User: What is the target?

Reply: It is the alpha chain of bacterial tryptophan synthase, an enzyme of tryptophan biosynthesis. The binder is a nanobody. All structures and binding effects here are computed predictions rather than laboratory measurements.

User: Here are the sequences.

Target: MNRIDALFTRLEKERKKAFIVYITAGDPALRTTERLVAELEKAGVDLVELGIPFSDPLADGPTIQKASQRALSKGANIRSILHMVRSVRKHVRLPIVFMTYYNLLLHYGLERFVMDAKGSGADGVIIPDLPPEEAKELIAISRKADFATIFLAAPTSTKARLKKIADKSTGFIYYVSLTGVTGARSRLPQDISKNVGDLKRITGKPICVGFGISTPSQVKRILRLADGIIVGSAIIKVIEKNIGKKDLYKKVSSFVSKLEKAIHGK

Starting nanobody: QVQLVETGGGLVQPGGSLRLSCTASGFDFDIYEMTWYRQAPGKQRELVAVIWSDGSYTNYTDSVRGRFTISRDNTKNMVYLQMNSLKPEDTAVYYCNVRYGDSWGQGTQVTVSS

Predicted structure:
Amino acid sequence: MNRIDALFTRLEKERKKAFIVYITAGDPALRTTERLVAELEKAGVDLVELGIPFSDPLADGPTIQKASQRALSKGANIRSILHMVRSVRKHVRLPIVFMTYYNLLLHYGLERFVMDAKGSGADGVIIPDLPPEEAKELIAISRKADFATIFLAAPTSTKARLKKIADKSTGFIYYVSLTGVTGARSRLPQDISKNVGDLKRITGKPICVGFGISTPSQVKRILRLADGIIVGSAIIKVIEKNIGKKDLYKKVSSFVSKLEKAIHGK
Amino acid sequence: QVQLVETGGGLVQPGGSLRLSCTASGFDFDIYEMTWYRQAPGKQRELVAVIWSDGSYTNYTDSVRGRFTISRDNTKNMVYLQMNSLKPEDTAVYYCNVRYGDSWGQGTQVTVSS
């Protein structure tokens, strides 16, 4: 049983929801990322998404774009990130997945990427710009390696799209609910409830919702429907504020522990 | 059901201007980041511009920065793309969507020819 499937099997038994964190690999440096992954595990994070930095100014929002720029300025690339993951795997057991854009994988080589990433101790990949119908080769290679391919469901996904996404996804399904606005929305989107409910009716696969920081009541409402929550830019902002400071790891761990209590606590 | 209806395309001379409109329905429009994409013949669809749900942040691909302006009206469920100083390489079918959306409208054709 791979680490992702083992995680969700255990969480189901414990009646807990997954706490997933995104950080950009190499932000501000690969050694920082290596230690951060260990600190995130100690703070109770269930799965880490490592973003492979990408130079496209529109690929991500401004917080993640700045994080990518910092990592790229220090020379982070797929090879050095895979080396860092091999090192970090000596100290951590939690699932690690990459988030990356398809052009980076095509340049590296699809089969080579899956083999090298699996060999480094990574457990899967999320490719936001690759729909499942265009991913046949990647899916075939990844399934032979027991390497998860995690696809995105969007707020506008039809039932037919949700079914295709559910059928092709392994590990978990990534539902994207909010982008680009930190702390600005106070109400739960009605389409989250509808679409997550629709997914739950057609698949037993875990569904994890990615969104910006919201009220504790909104988090609890989403977690009644979803199997996990994905937090990204809030943590990257904490890293950004504390670059070069001795207490960077403590600041991140403290912030993450507060989120962990809200997600895993009752 | 989700509907995305793009309008405002047409034939224009280099240096001209067009304003594209997108009417969106079937989802909670005012909470999501909206985007414009374009697809030239024989090329992949590319992201052109992005606007946050409250309009507080916009960004553009380098080839259109300074010439195109994305805006939105959450009371009308509309997103716009003002295109100025148009060039032949801007010729494409233009589409609106949410960020990471996988349901597409028919798009609107923009043709820039001398």

Where is the site?

Reply: It consists mostly of target loops, around residues 57–62, 128–131, 154–158 and 178–191. Numbering is sequential along each chain, with no antibody scheme. Each mutant is compared with the reference, the best design so far.

User: What does Tyr32Val do in the nanobody's CDR1?

Reply: It is predicted to weaken binding. Tyrosine lies against target Pro155 and hydrogen-bonds to target Asp191. Valine, shorter and without a hydroxyl, trades both for contact with target Leu178. The starting design remains the reference.

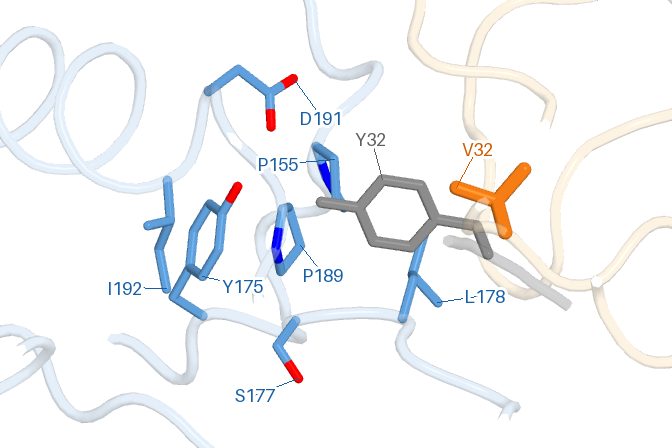
Tyr32Val near target Pro155, Leu178 and Asp191, with the old side chain gray, the new one orange and target residues blue. The close-ups each come from a single predicted structure, whose polar contacts are dashed; the text counts only contacts that most of the models share.

User: What about Glu33Gln/Trp52Tyr/Asp102His, one in each CDR?

Reply: This mutant is expected to be a stronger binder and becomes the reference. Where Glu33 only grazed the target, Gln33 pairs its backbone with target Leu178 and Thr179. Tyr52 keeps target Pro62 and Gly180 but loses Val181. His102 gives up a salt bridge to target Arg161, hydrogen-bonds to the Pro128 backbone and meets Asp129 and Pro131. This comparison cannot apportion the credit.

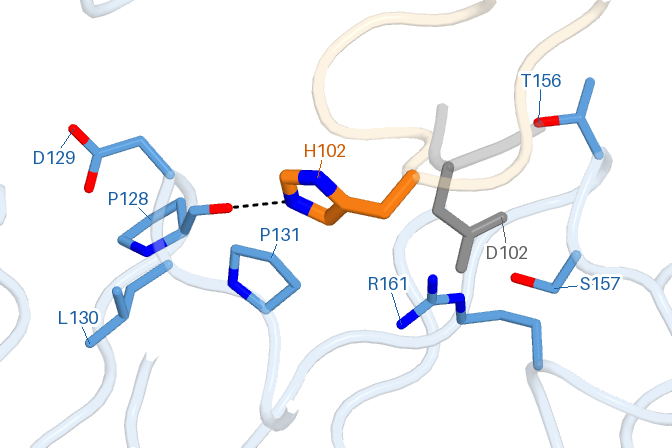
Asp102His with target Pro128, Asp129, Pro131 and Arg161.

User: And Gln33Asn/Tyr52His/Ser53Trp?

Reply: The predicted effect is negative, so the reference stays. The smaller Asn33 loses the backbone pairing, and His52 loses target Pro62 and Gly180. In CDR2, Trp53 reaches target Gly180 and Val181 but forfeits serine's hydrogen bond to the Thr179 backbone. Together they seem to loosen the hold on that loop.

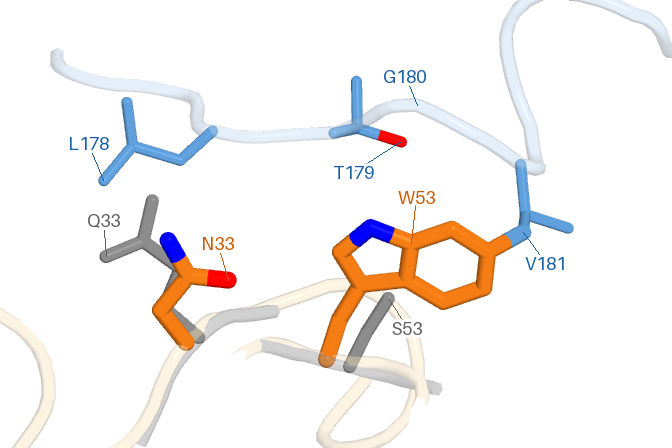
Ser53Trp and Gln33Asn beside target Leu178 through Val181.

User: How does Tyr32Leu fare?

Reply: It is predicted to leave binding about unchanged, and is not adopted. Leucine keeps target Pro155 but loses Ser177, Pro189 and the hydrogen bond to Asp191. The contacts do not explain why this costs so little.

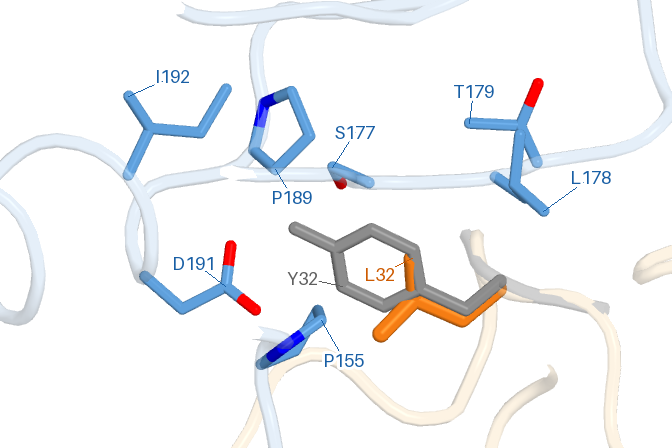
Tyr32Leu among target Pro155, Ser177, Pro189 and Asp191.

User: What happens with Phe27Asn/Ser53Phe/Tyr57Val?

Reply: It is expected to be a much weaker binder and is dropped. No reliable placement emerges, so the new contacts are unknown. It removes rings that rested on target Thr156 and Pro62, along with Ser53's hydroxyl, and any of these could matter.

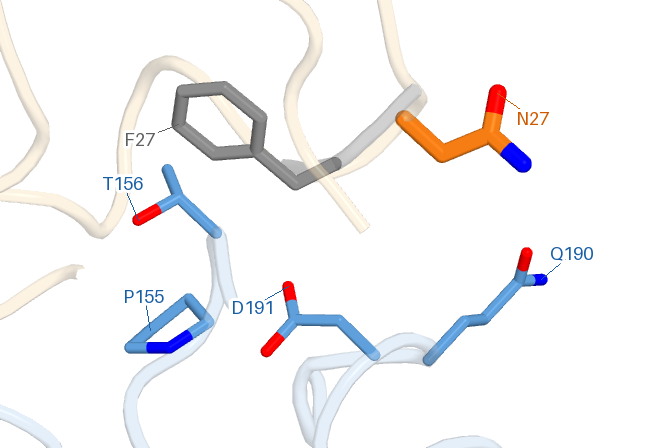
Phe27Asn laid onto the reference pose, near target Pro155 and Thr156.

User: And Asp28Glu/Tyr32Pro, both in CDR1?

Reply: The pair is predicted to impair binding severely, leaving the binding mode uncertain and the reference unchanged. Asp28 hydrogen-bonded to target Gln190 and Asp191, and Tyr32 to Asp191. Proline lacks a backbone NH and might distort CDR1, though its effect is not isolated.

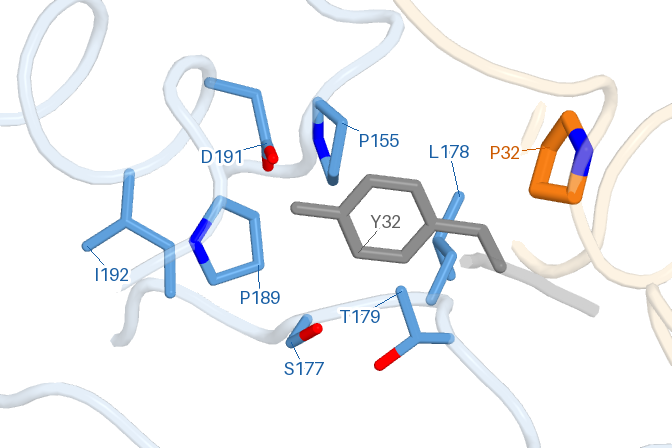
Tyr32Pro with target Pro155, Ser177, Pro189 and Asp191.

User: What about Ser53Leu alone?

Reply: It is expected to hurt greatly and is discarded. Serine hydrogen-bonded to the target Thr179 backbone, whereas the mutant cannot be placed with confidence. A small polar side chain probably suits this spot beside the target's main chain.

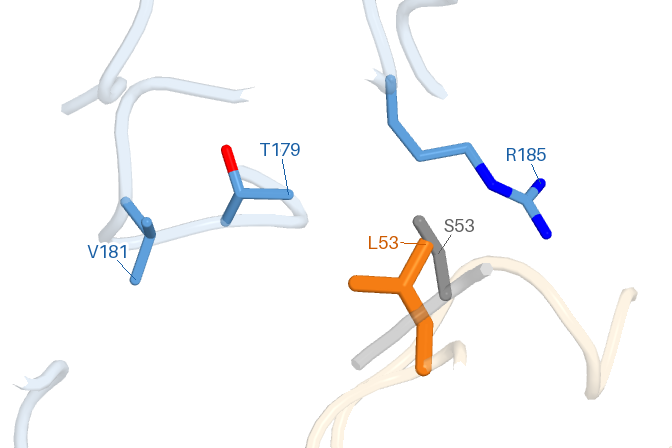
Ser53Leu near target Thr179, Val181 and Arg185.

User: What does Ile31Val/Tyr100Phe do?

Reply: It is predicted to improve binding, giving a new reference. Val31 keeps isoleucine's contact with target Pro189. In CDR3, Phe100 loses a hydrogen bond to the target Ala59 backbone and contact with Asp129, retains Tyr101 and Pro128, and adds Leu152 and Leu178. A nonpolar ring plausibly suits those leucines, but Val31 may contribute too.

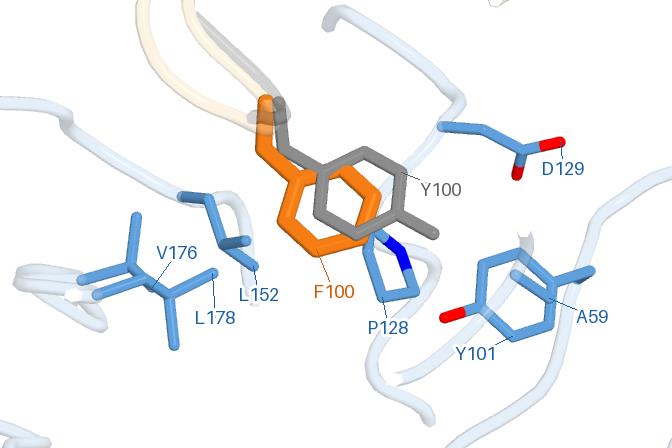
Tyr100Phe among target Tyr101, Pro128, Leu152 and Leu178.

User: And Asp54Tyr/Gly101Asp?

Reply: The predicted effect is strongly negative, so neither is kept. Tyr54 touches target Val181, as aspartate did. Asp101 presses against target Ala154 and Thr156, which glycine only brushed, and hydrogen-bonds to Thr156. Yet binder Leu4 loses Thr156, Tyr32 loses Ser177, and Gln33 loses its pairing with Thr179. The added bulk may shift the nanobody.

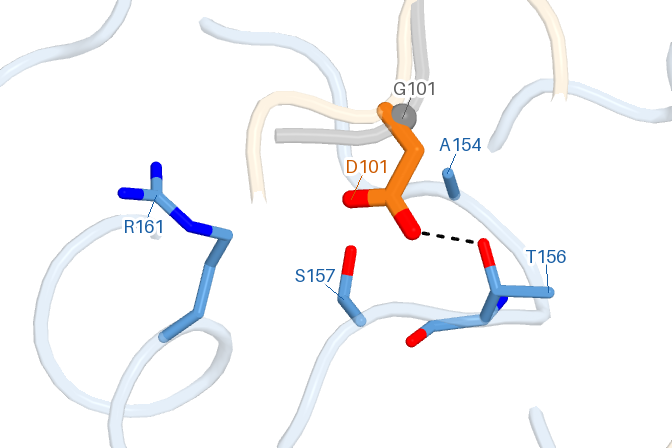
Gly101Asp beside target Ala154 and Thr156.

User: How does Tyr32Leu fare on the present reference?

Reply: Here it is predicted to weaken binding sharply, and tyrosine stays. Leucine again keeps only target Pro155, but now binder Leu4 also loses target Thr156, and Gln33 its pairing with Thr179. Tolerance for leucine apparently depends on the surrounding sequence.

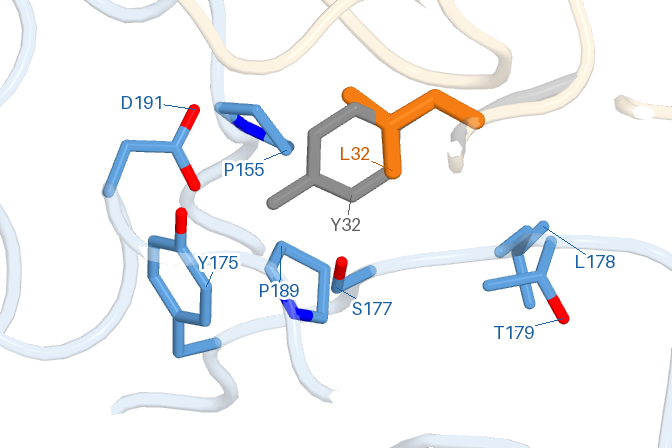
Tyr32Leu with target Pro155, Ser177, Thr179 and Asp191.

User: What about Val50Ile/Ser53Thr/Asn97Gln?

Reply: This mutant is expected to be a weaker binder and is set aside. Ile50 loses valine's faint contact with target Leu58, while Gln97 preserves asparagine's hydrogen bond to target Thr156. Thr53 touches target Thr179 without serine's hydrogen bonds, and Gln33 loses its bond there too. Even an extra methyl may crowd that spot, though the other mutations could share the blame.

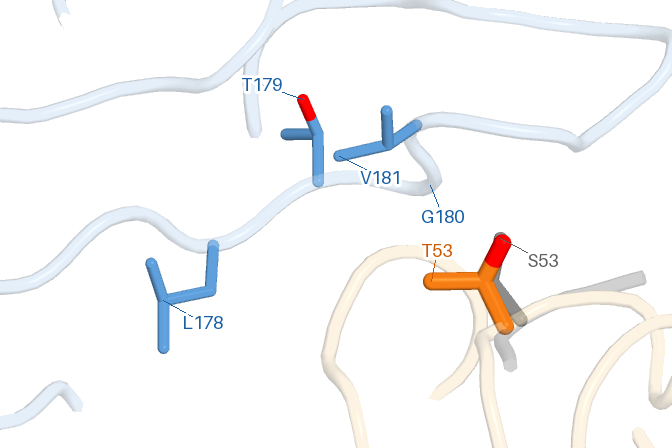
Ser53Thr beside target Leu178, Thr179 and Gly180.

User: And Asp54Gly/Asn97Arg?

Reply: The pair is expected to hurt badly and is not carried forward. Asp54 lay against target Val181, and Asn97 hydrogen-bonded to target Thr156. Glycine might loosen CDR2, or arginine might be too long, but there is no dependable structure to check.

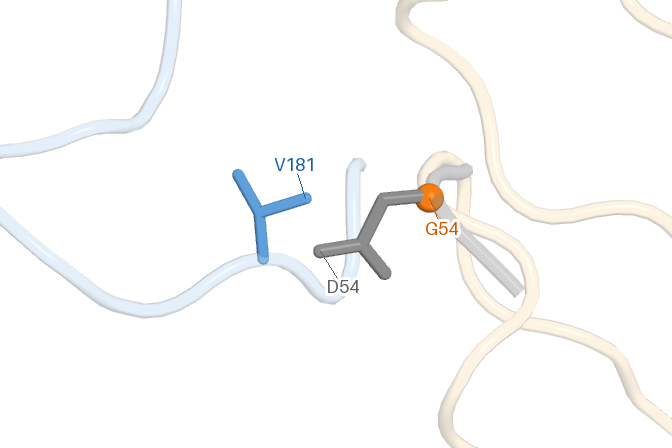
Asp54Gly laid onto the reference pose, beside target Val181.

User: What does Tyr57Trp do in CDR2?

Reply: It is predicted to impair binding, so tyrosine remains. Both rings rest on target Pro62, and the larger one finds no new partner. The contacts do not explain the decline.

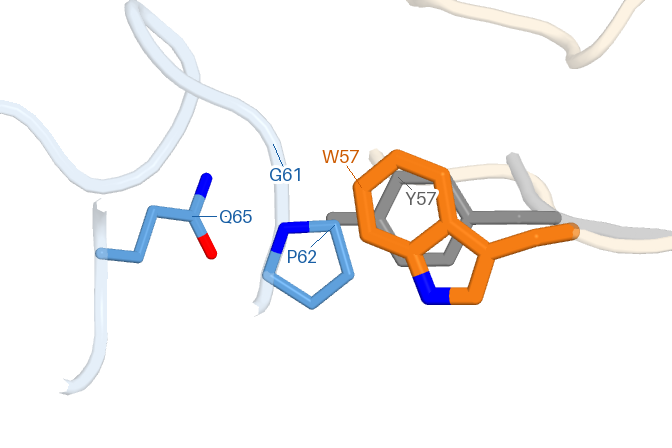
Tyr57Trp near target Gly61, Pro62 and Gln65.

User: And Arg99Lys in CDR3?

Reply: It is expected to help, and this mutant becomes the reference. Arginine touched target Leu178 and hydrogen-bonded to the Leu58 backbone. Lysine does both and adds the Ala59 backbone. Its compact positive tip may fit these carbonyls better.

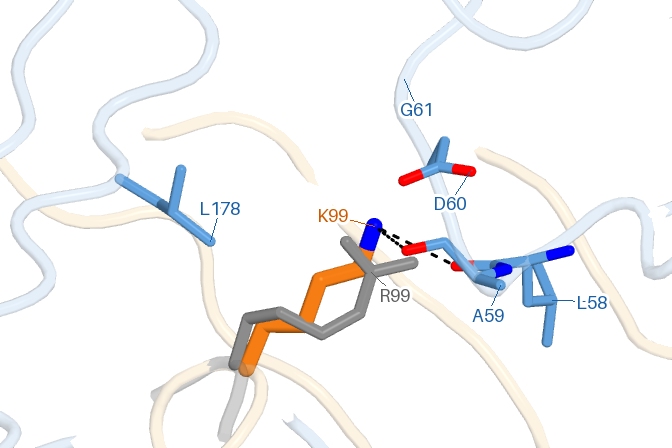
Arg99Lys with target Leu58, Ala59 and Leu178.

User: What happens with His102Asp?

Reply: The predicted effect is negative, and histidine is retained. Aspartate restores the salt bridge to target Arg161 and a hydrogen bond to Ser157, but loses Pro128, Asp129 and Pro131. This isolated reversal suggests that reaching that loop outweighs the charge pair.

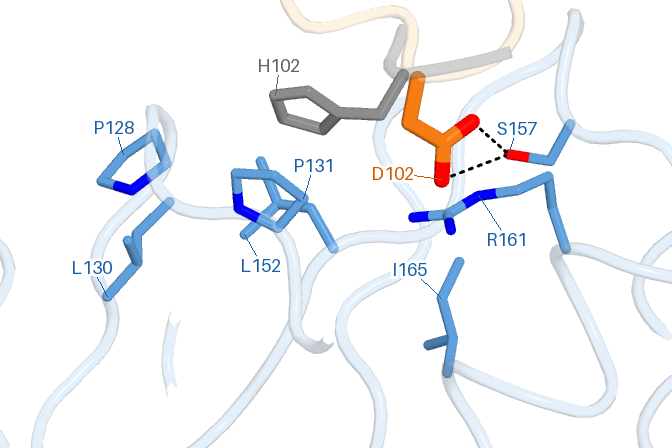
His102Asp among target Pro128, Pro131, Ser157 and Arg161.

User: What about Tyr57Thr/Lys99Glu?

Reply: It is predicted to weaken binding greatly, yields no trustworthy complex and is dropped. Threonine removes the ring on target Pro62. Glutamate cannot donate lysine's hydrogen bonds to target Leu58 and Ala59, and target Asp60 might repel it. Either mutation could be responsible.

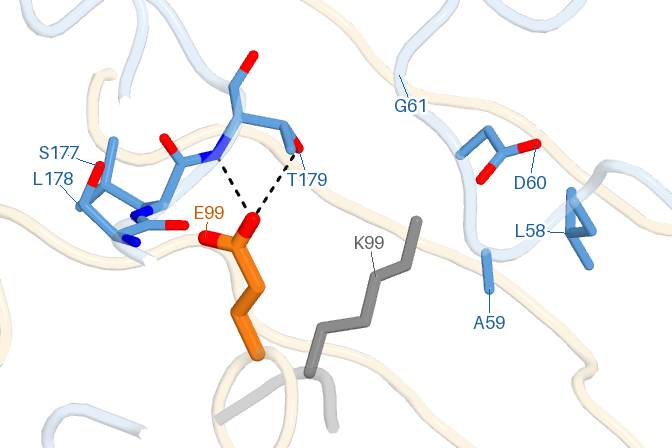
Lys99Glu near target Leu58, Ala59 and Asp60.

User: Which design is best overall?

Reply: The one carrying Ile31Val/Glu33Gln/Trp52Tyr/Arg99Lys/Tyr100Phe/Asp102His. It is expected to be a far stronger binder than the start, and its interface is modelled with confidence.

Final nanobody: QVQLVETGGGLVQPGGSLRLSCTASGFDFDVYQMTWYRQAPGKQRELVAVIYSDGSYTNYTDSVRGRFTISRDNTKNMVYLQMNSLKPEDTAVYYCNVKFGHSWGQGTQVTVSS

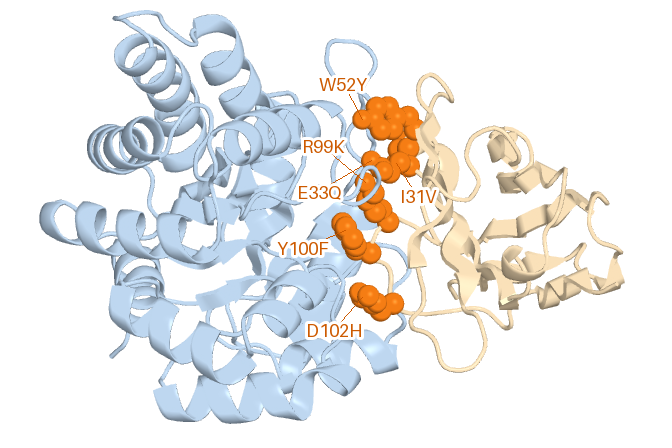
The final complex, with the target pale blue, the binder pale orange and side chains that differ from the start as orange spheres.

User: So what does this target want from a binder?

Reply: The predictions favor hydrogen bonds to its loop backbones: binder Lys99 to target Leu58 and Ala59, binder His102 to target Pro128, and binder Gln33 and a small Ser53 to target Leu178 and Thr179. They also favor well-fitted rings: binder Tyr32 by target Pro155 and Asp191, Tyr57 on target Pro62, and probably Phe100 by target Pro128 and Leu152.

They disfavor leucine at binder position 53, tryptophan at 57 and aspartate at 102, and shrinking Tyr32 is at best neutral. Other bulk at 53, glutamate at 99, arginine at 97 and aspartate at 101 also look unfavorable, though each appears only alongside other mutations.